Designing a minibinder for an AIG2 family protein

How can a small helical protein hold a surface made largely of loops, where oily and aromatic side chains lie among charges and polar backbone groups? That is the problem posed by this site on an AIG2 family protein from Methanohalobium.

The target sequence is MYVFVYGTLKSGCVNSNLLNDADFISSASTIDKYTMLDFGIFPGVVEGNTSKIYGEVYDVDFNTLVSIDEFEGVWFCRDEVRLDNNIIAYMYFLVQIPDAFDNKYEIVESGNWQC

The 74-residue starting binder is IDWEKEFEEMSREEQMNMILTLIEMLEHQSGLSYDVNEGASEEEFMEIARELEAHGGDPVIADLLMKLIELYFQ

Structure prediction before any mutation:
Amino acid sequence: MYVFVYGTLKSGCVNSNLLNDADFISSASTIDKYTMLDFGIFPGVVEGNTSKIYGEVYDVDFNTLVSIDEFEGVWFCRDEVRLDNNIIAYMYFLVQIPDAFDNKYEIVESGNWQC
Amino acid sequence: IDWEKEFEEMSREEQMNMILTLIEMLEHQSGLSYDVNEGASEEEFMEIARELEAHGGDPVIADLLMKLIELYFQ
Repeated sequence: MYVFVYGTLKSGCVNSNLLNDADFISSASTIDKYTMLDFGIFPGVVEGNTSKIYGEVYDVDFNTLVSIDEFEGVWFCRDEVRLDNNIIAYMYFLVQIPDAFDNKYEIVESGNWQC
Repeated sequence: IDWEKEFEEMSREEQMNMILTLIEMLEHQSGLSYDVNEGASEEEFMEIARELEAHGGDPVIADLLMKLIELYFQ
């Protein structure tokens, strides 16, 4: 199963250990455009037309996918996206913004978040 | 976003809401659950933050939470 990560799960980022048992496939970008928000401590991707999203593709087993789903909680929901390398992968979309974070973000115009 | 600066500009009620929101995020990440509210002591909040980080909570979120608890109770 392919998972595309753009935030704190990326190689060298704080939560990359969730992918320790996964196989790194490549860097990639989404075919479609979205809007990436930066909350200072993590990013999130919502529907929009700002940029492609840049990140990393991993081949994960079912146990790793379950672990990522649990870690992402209720704020994020995964859906399939097409990548520029012709892979269809799961990407985690921000589906709920807590009141405490409302309007407390910056748009990442490049679509490329750096930890 | 400079969350310490943003936090200092929040009302007392907004500050507590931010603390409780960060705890909720860490609870989802760790699988732990606490019955905590605005009546908890600084020590109680700090212990919760440490437990959440130790059990799979995002360490960056946990570090921010601990800084905001300290600022709230100073």

None of these binders has been made or tested, so all structures and binding effects are predictions. Each variant puts substitutions into the current lead, meaning the best binder so far, which at first is the starting design.

What happens with Val60→Ala, in the binder's fourth helix? Predicted binding is essentially unchanged. Valine rests against the target's Val14 and Ile41, while the smaller alanine only grazes them. The extra carbons seem dispensable here, but removing them brings no clear gain, so valine stays.

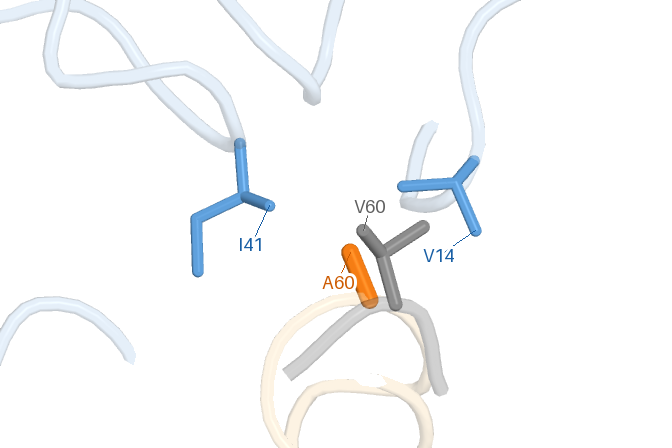
Val60→Ala, with the old side chain in gray, the new one in orange, and target residues Val14 and Ile41 in blue. In every panel, a dashed line is a polar contact in that particular model; the text counts only contacts that most of the models share.

How does the binder respond to three aromatic substitutions, Ile1→Phe, Met25→Tyr and Val60→Tyr? Predicted affinity falls. At the binder's tip, Phe1 keeps the target's Lys104 and Tyr105 and adds Glu106. In the second helix, however, Tyr25 retains only Trp75 of methionine's target partners, losing Phe42 and Phe101, and Tyr60 lets go of the target's Ile41. Lost hydrophobic packing is a plausible cause, though no single substitution can be blamed.

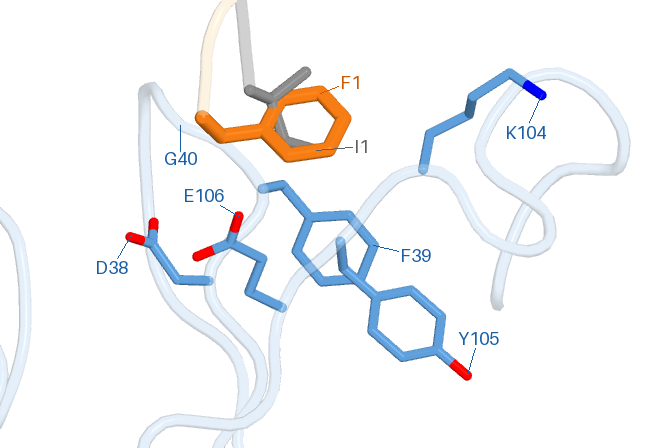
Ile1→Phe beside target residues Phe39, Gly40, Lys104, Tyr105 and Glu106.

What about Asp58→Glu, in the loop before the binder's fourth helix? Predicted binding is much weaker. Both acids hydrogen-bond to the target's Asn15, and glutamate also leans against it, but the binder's Pro59 loses contact with the target's Val14. Accommodating the extra methylene may displace this neighbor.

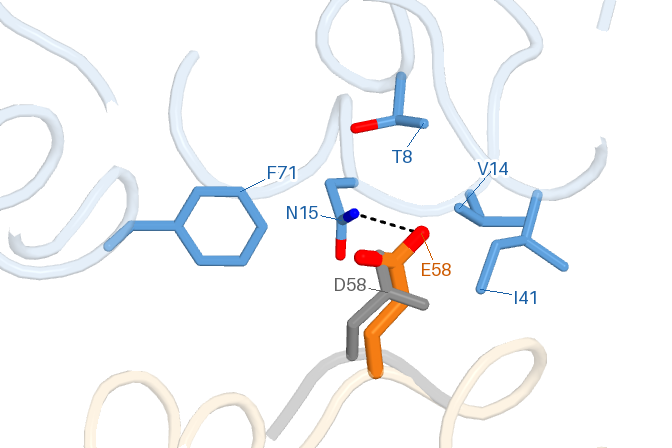
Asp58→Glu with target residues Val14, Asn15 and Phe71.

And a ring at the same position, Asp58→Tyr? Predicted affinity falls sharply. Aspartate has a defined hydrogen bond to the target's Asn15, whereas tyrosine cannot be placed reliably, so its contacts offer no explanation. Taken with glutamate, it suggests that this loop suits a short side chain.

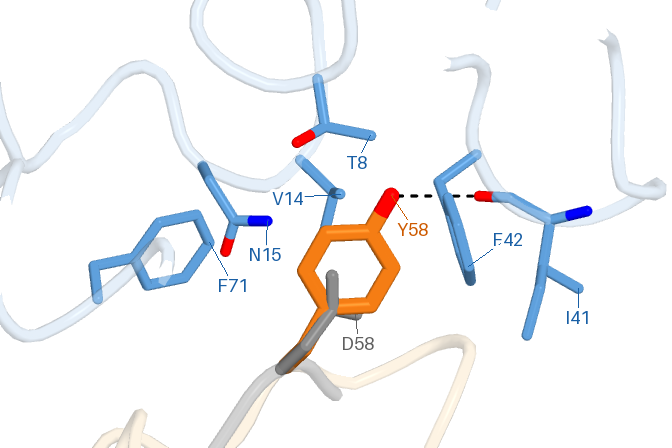
Asp58→Tyr with target residues Val14, Asn15, Phe42 and Phe71.

What follows from combining Glu6→Val, Met10→Tyr and Leu64→Phe? This variant is predicted to bind worse. Valine, in the first helix, cannot form glutamate's salt bridge to the target's Lys104. Tyr10, in a loop, and Phe64, in the fourth helix, keep their predecessors' target partners, Lys104 and Ile41 respectively. The lost charge pair is conspicuous, but either new ring could also be responsible.

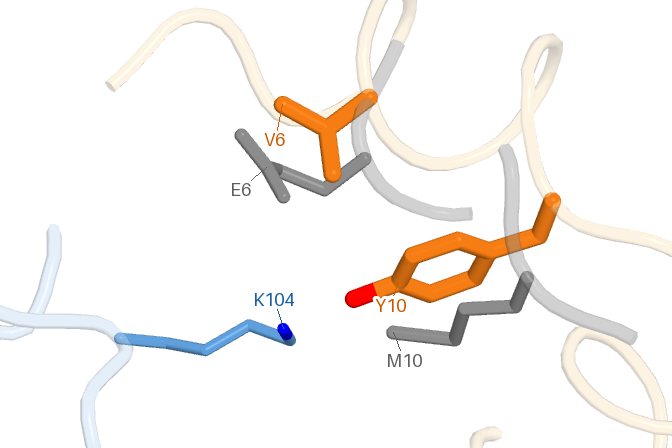
Met10→Tyr and Glu6→Val beside the target's Lys104.

How does Ile1→Tyr fare alone? It is predicted to diminish binding. Tyrosine lies against the target's Lys104 and Tyr105, as isoleucine does, but the binder's Glu6 loses its salt bridge, and contacts gained elsewhere do not appear to compensate. A flat ring may fit this corner less well than a branched aliphatic chain.

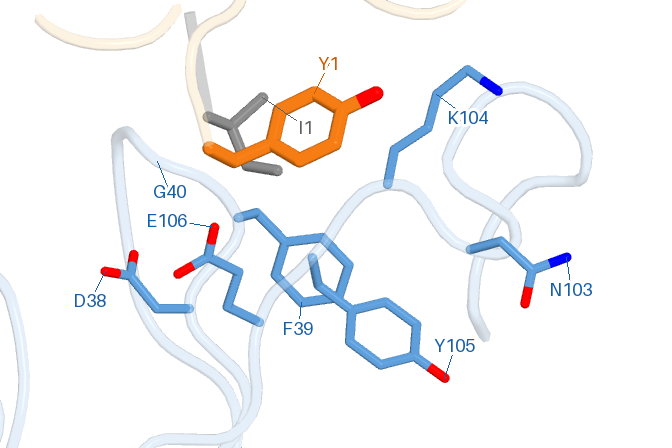
Ile1→Tyr among target residues Phe39, Gly40, Lys104 and Tyr105.

What if the first helix carries a shorter acid, Glu6→Asp? Predicted affinity holds about level. Aspartate still pairs with the target's Lys104, although the binder's Met10 slips away from that lysine. Either length seems acceptable, and the starting design remains the current lead.

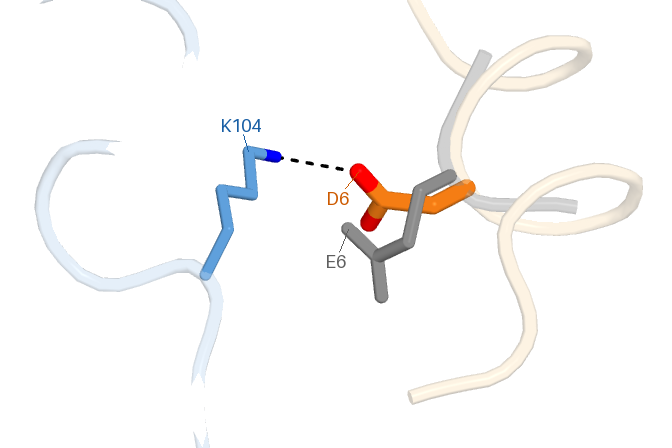
Glu6→Asp and the target's Lys104.

Where do Glu6→Leu, Pro59→Ile and Leu64→Val take the design? Predicted binding is reduced. Leucine gives up the salt bridge to the target's Lys104, while Ile59 and Val64 preserve contact with the target's Val14 and Ile41 respectively. Proline often suits the start of a helix, so replacing it could matter, but the three effects cannot be separated.

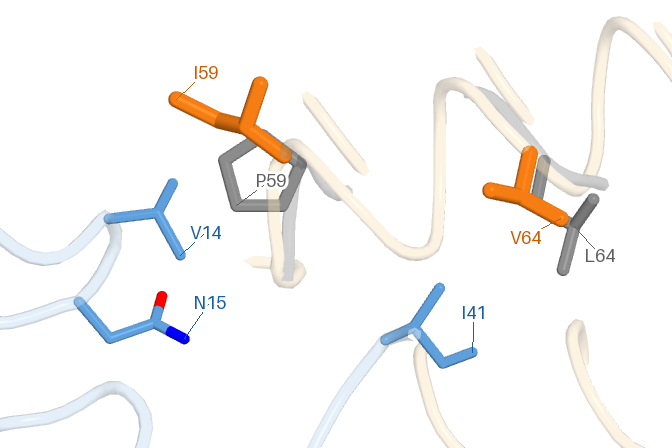
Pro59→Ile and Leu64→Val with target residues Val14, Asn15 and Ile41.

What does removing the charge while keeping the shape do, as in Glu6→Gln? Predicted binding is about the same, and glutamate stays. The salt bridge to the target's Lys104 gives way to a glancing contact. This suggests that the bridge contributes little, as is common for exposed charge pairs, and that its loss alone does not explain the earlier declines.

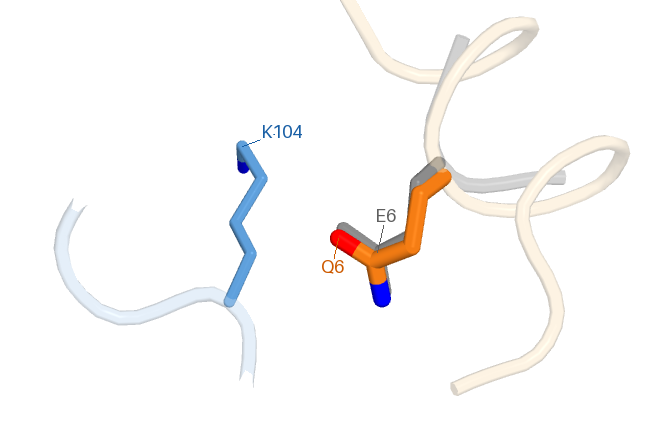
Glu6→Gln and the target's Lys104.

What comes of Trp3→Asn, Glu13→Asp and Glu70→Lys together? Predicted affinity rises, and this variant becomes the current lead. In the first helix, tryptophan hydrogen-bonds to the backbone of the target's Phe39 and lies against its Phe101 and Lys104. Asparagine gives up that packing, but its compact amide bonds to the backbone at both Phe39 and Ile41. The binder's Ile1 shifts from the target's Lys104 toward Gly40 and Glu106, and the binder's Asn17 gains a hydrogen bond to the target's Asp99. Binder positions 13 and 70 make no lasting target contact before or after, though the gain belongs to the trio as a whole.

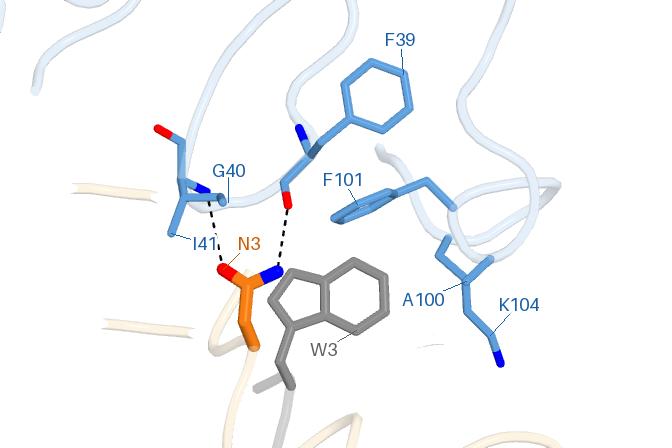
Trp3→Asn with target residues Phe39, Gly40, Ile41, Phe101 and Lys104.

How does Val60→Ala behave in this new setting? It is predicted to boost binding and is carried forward. Alanine keeps valine's contact with the target's Val14 and releases Ile41. No new contact explains the gain, though a smaller residue may let the adjusted interface settle more comfortably. A substitution's effect can depend on the sequence around it.

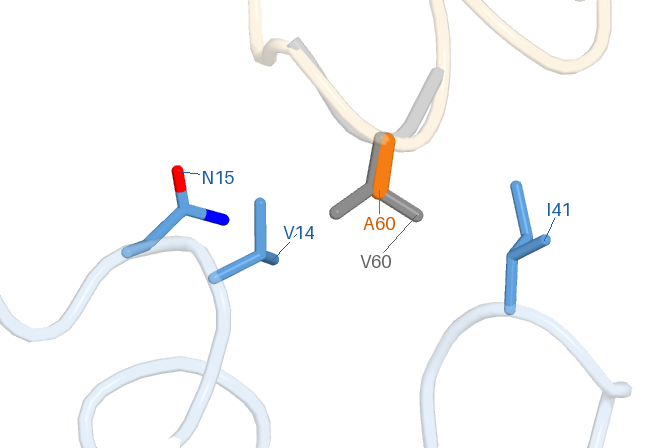
Val60→Ala beside target residues Val14, Asn15 and Ile41.

What about trading one hydrophobic side chain for another, Met25→Ile? The variant is predicted to bind far worse. Methionine reaches the target's Phe42, Trp75 and Pro98, while isoleucine reaches only Trp75. Hydrogen bonds from the binder's Asn17 and Thr21 to the target also disappear. Since tyrosine likewise kept only Trp75, this patch seems to suit a long, flexible, unbranched chain.

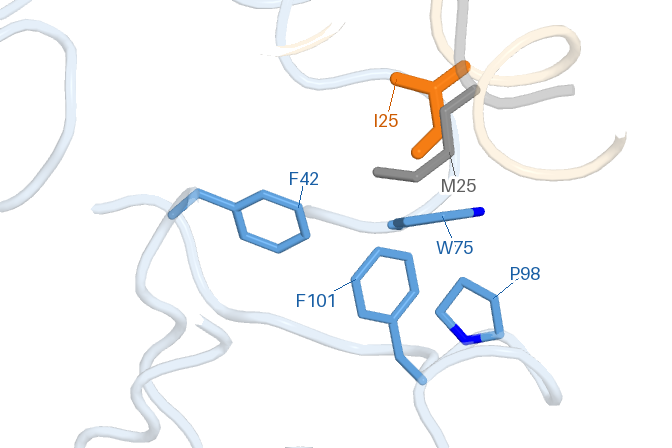
Met25→Ile among target residues Phe42, Trp75, Pro98 and Phe101.

What is the effect of Leu68→Asn, farther along the fourth helix? Predicted binding is improved, and the substitution joins the current lead. Neither residue holds a contact with the target, although the binder's Asn3 now also nestles against the target's Gly40. The effect is presumably indirect, and the contacts do not reveal how it arises.

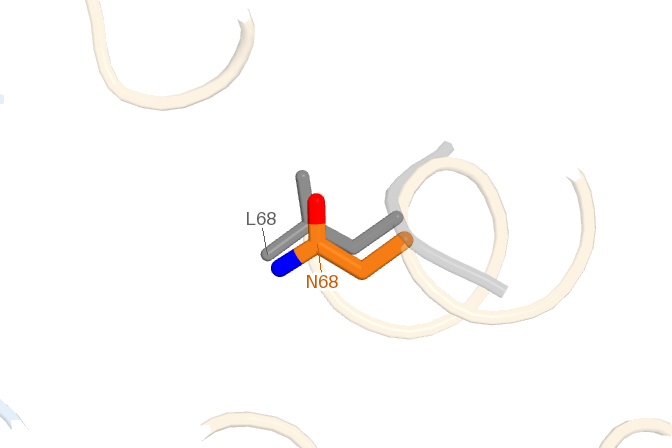
Leu68→Asn on the binder.

How does Met10→Gln play out in the loop after the first helix? Predicted affinity scarcely moves, so methionine stays. Both side chains merely brush the target's Lys104, which probably leaves little to gain or lose from this change in polarity.

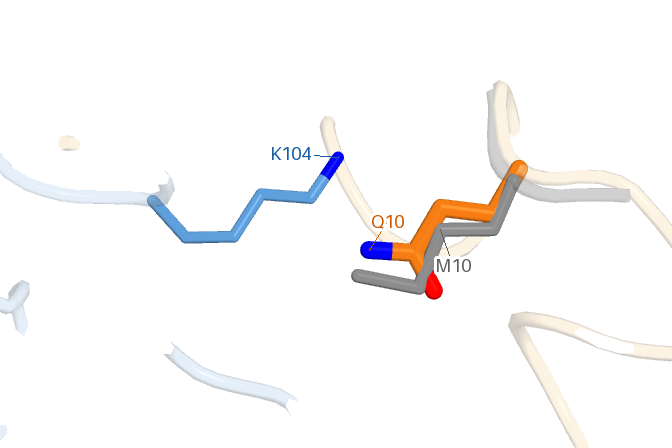
Met10→Gln beside the target's Lys104.

What happens with a small polar residue at the tip, Ile1→Ser? Predicted binding is greatly reduced. In the current lead, isoleucine sits among the target's Phe39, Gly40, Tyr105 and Glu106, and serine keeps hold of none of them. It probably lacks the nonpolar bulk to fill this corner, although the tyrosine variant suggests that shape matters too.

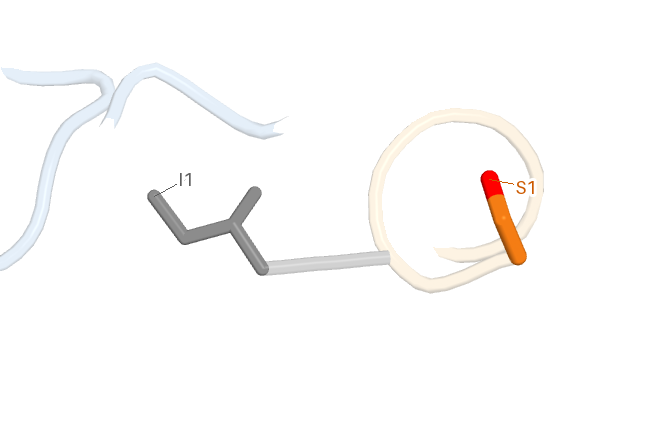
Ile1→Ser, with the old binder overlaid on the new pose.

And what does Asn3→Met do in the first helix? Predicted affinity falls steeply, so asparagine stays. Methionine keeps contact with the target's Gly40 and adds Phe101, but forfeits the backbone hydrogen bonds to Phe39 and Ile41. The binder's Ala60 also parts from the target's Val14. As the tryptophan comparison hinted, hydrogen bonding seems worth more here than oily packing.

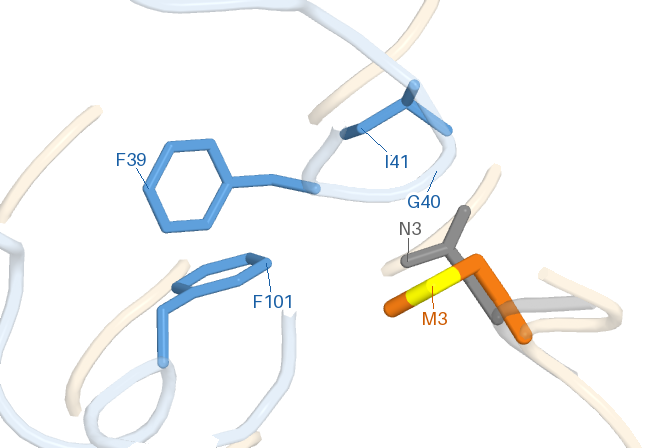
Asn3→Met with target residues Phe39, Gly40, Ile41 and Phe101.

The best design therefore carries Trp3→Asn, Glu13→Asp, Val60→Ala, Leu68→Asn and Glu70→Lys. Its predicted binding is much stronger than that of the starting binder, and its interface is modelled with confidence.

Its sequence is IDNEKEFEEMSRDEQMNMILTLIEMLEHQSGLSYDVNEGASEEEFMEIARELEAHGGDPAIADLLMKNIKLYFQ

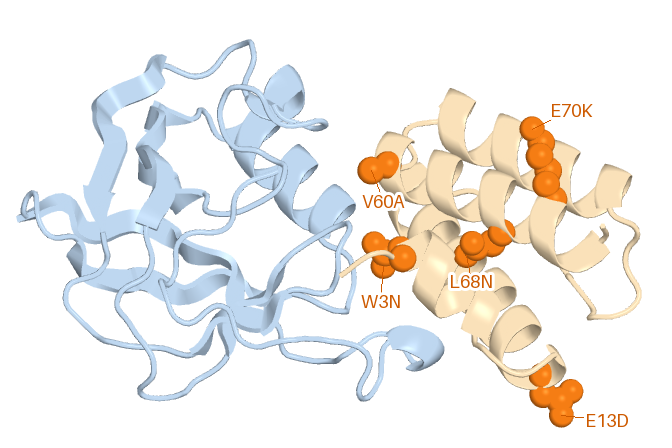
The whole final complex, with the target in pale blue, the binder in pale orange and the substituted side chains as orange spheres.

So what does this target want from a binder? The predictions favor a branched aliphatic residue at binder position 1, against the target's Phe39 and Tyr105, and a small amide at position 3, bonding to the target's backbone at Phe39 and Ile41. They favor flexible methionine at position 25, spanning the target's Phe42, Trp75 and Pro98, and short aspartate at position 58, facing the target's Asn15. The binder's Met18, Thr21 and Leu22 cover the target's Phe101, though no variant probes them.

In the later setting, the predictions also prefer alanine at binder position 60 and asparagine at the noncontacting position 68, while positions 6 and 10 tolerate modest polar replacements. They argue against serine or tyrosine at position 1, methionine at 3, isoleucine at 25 and larger side chains at 58. Across this site, they reward matched shape and well-placed hydrogen bonds over added bulk.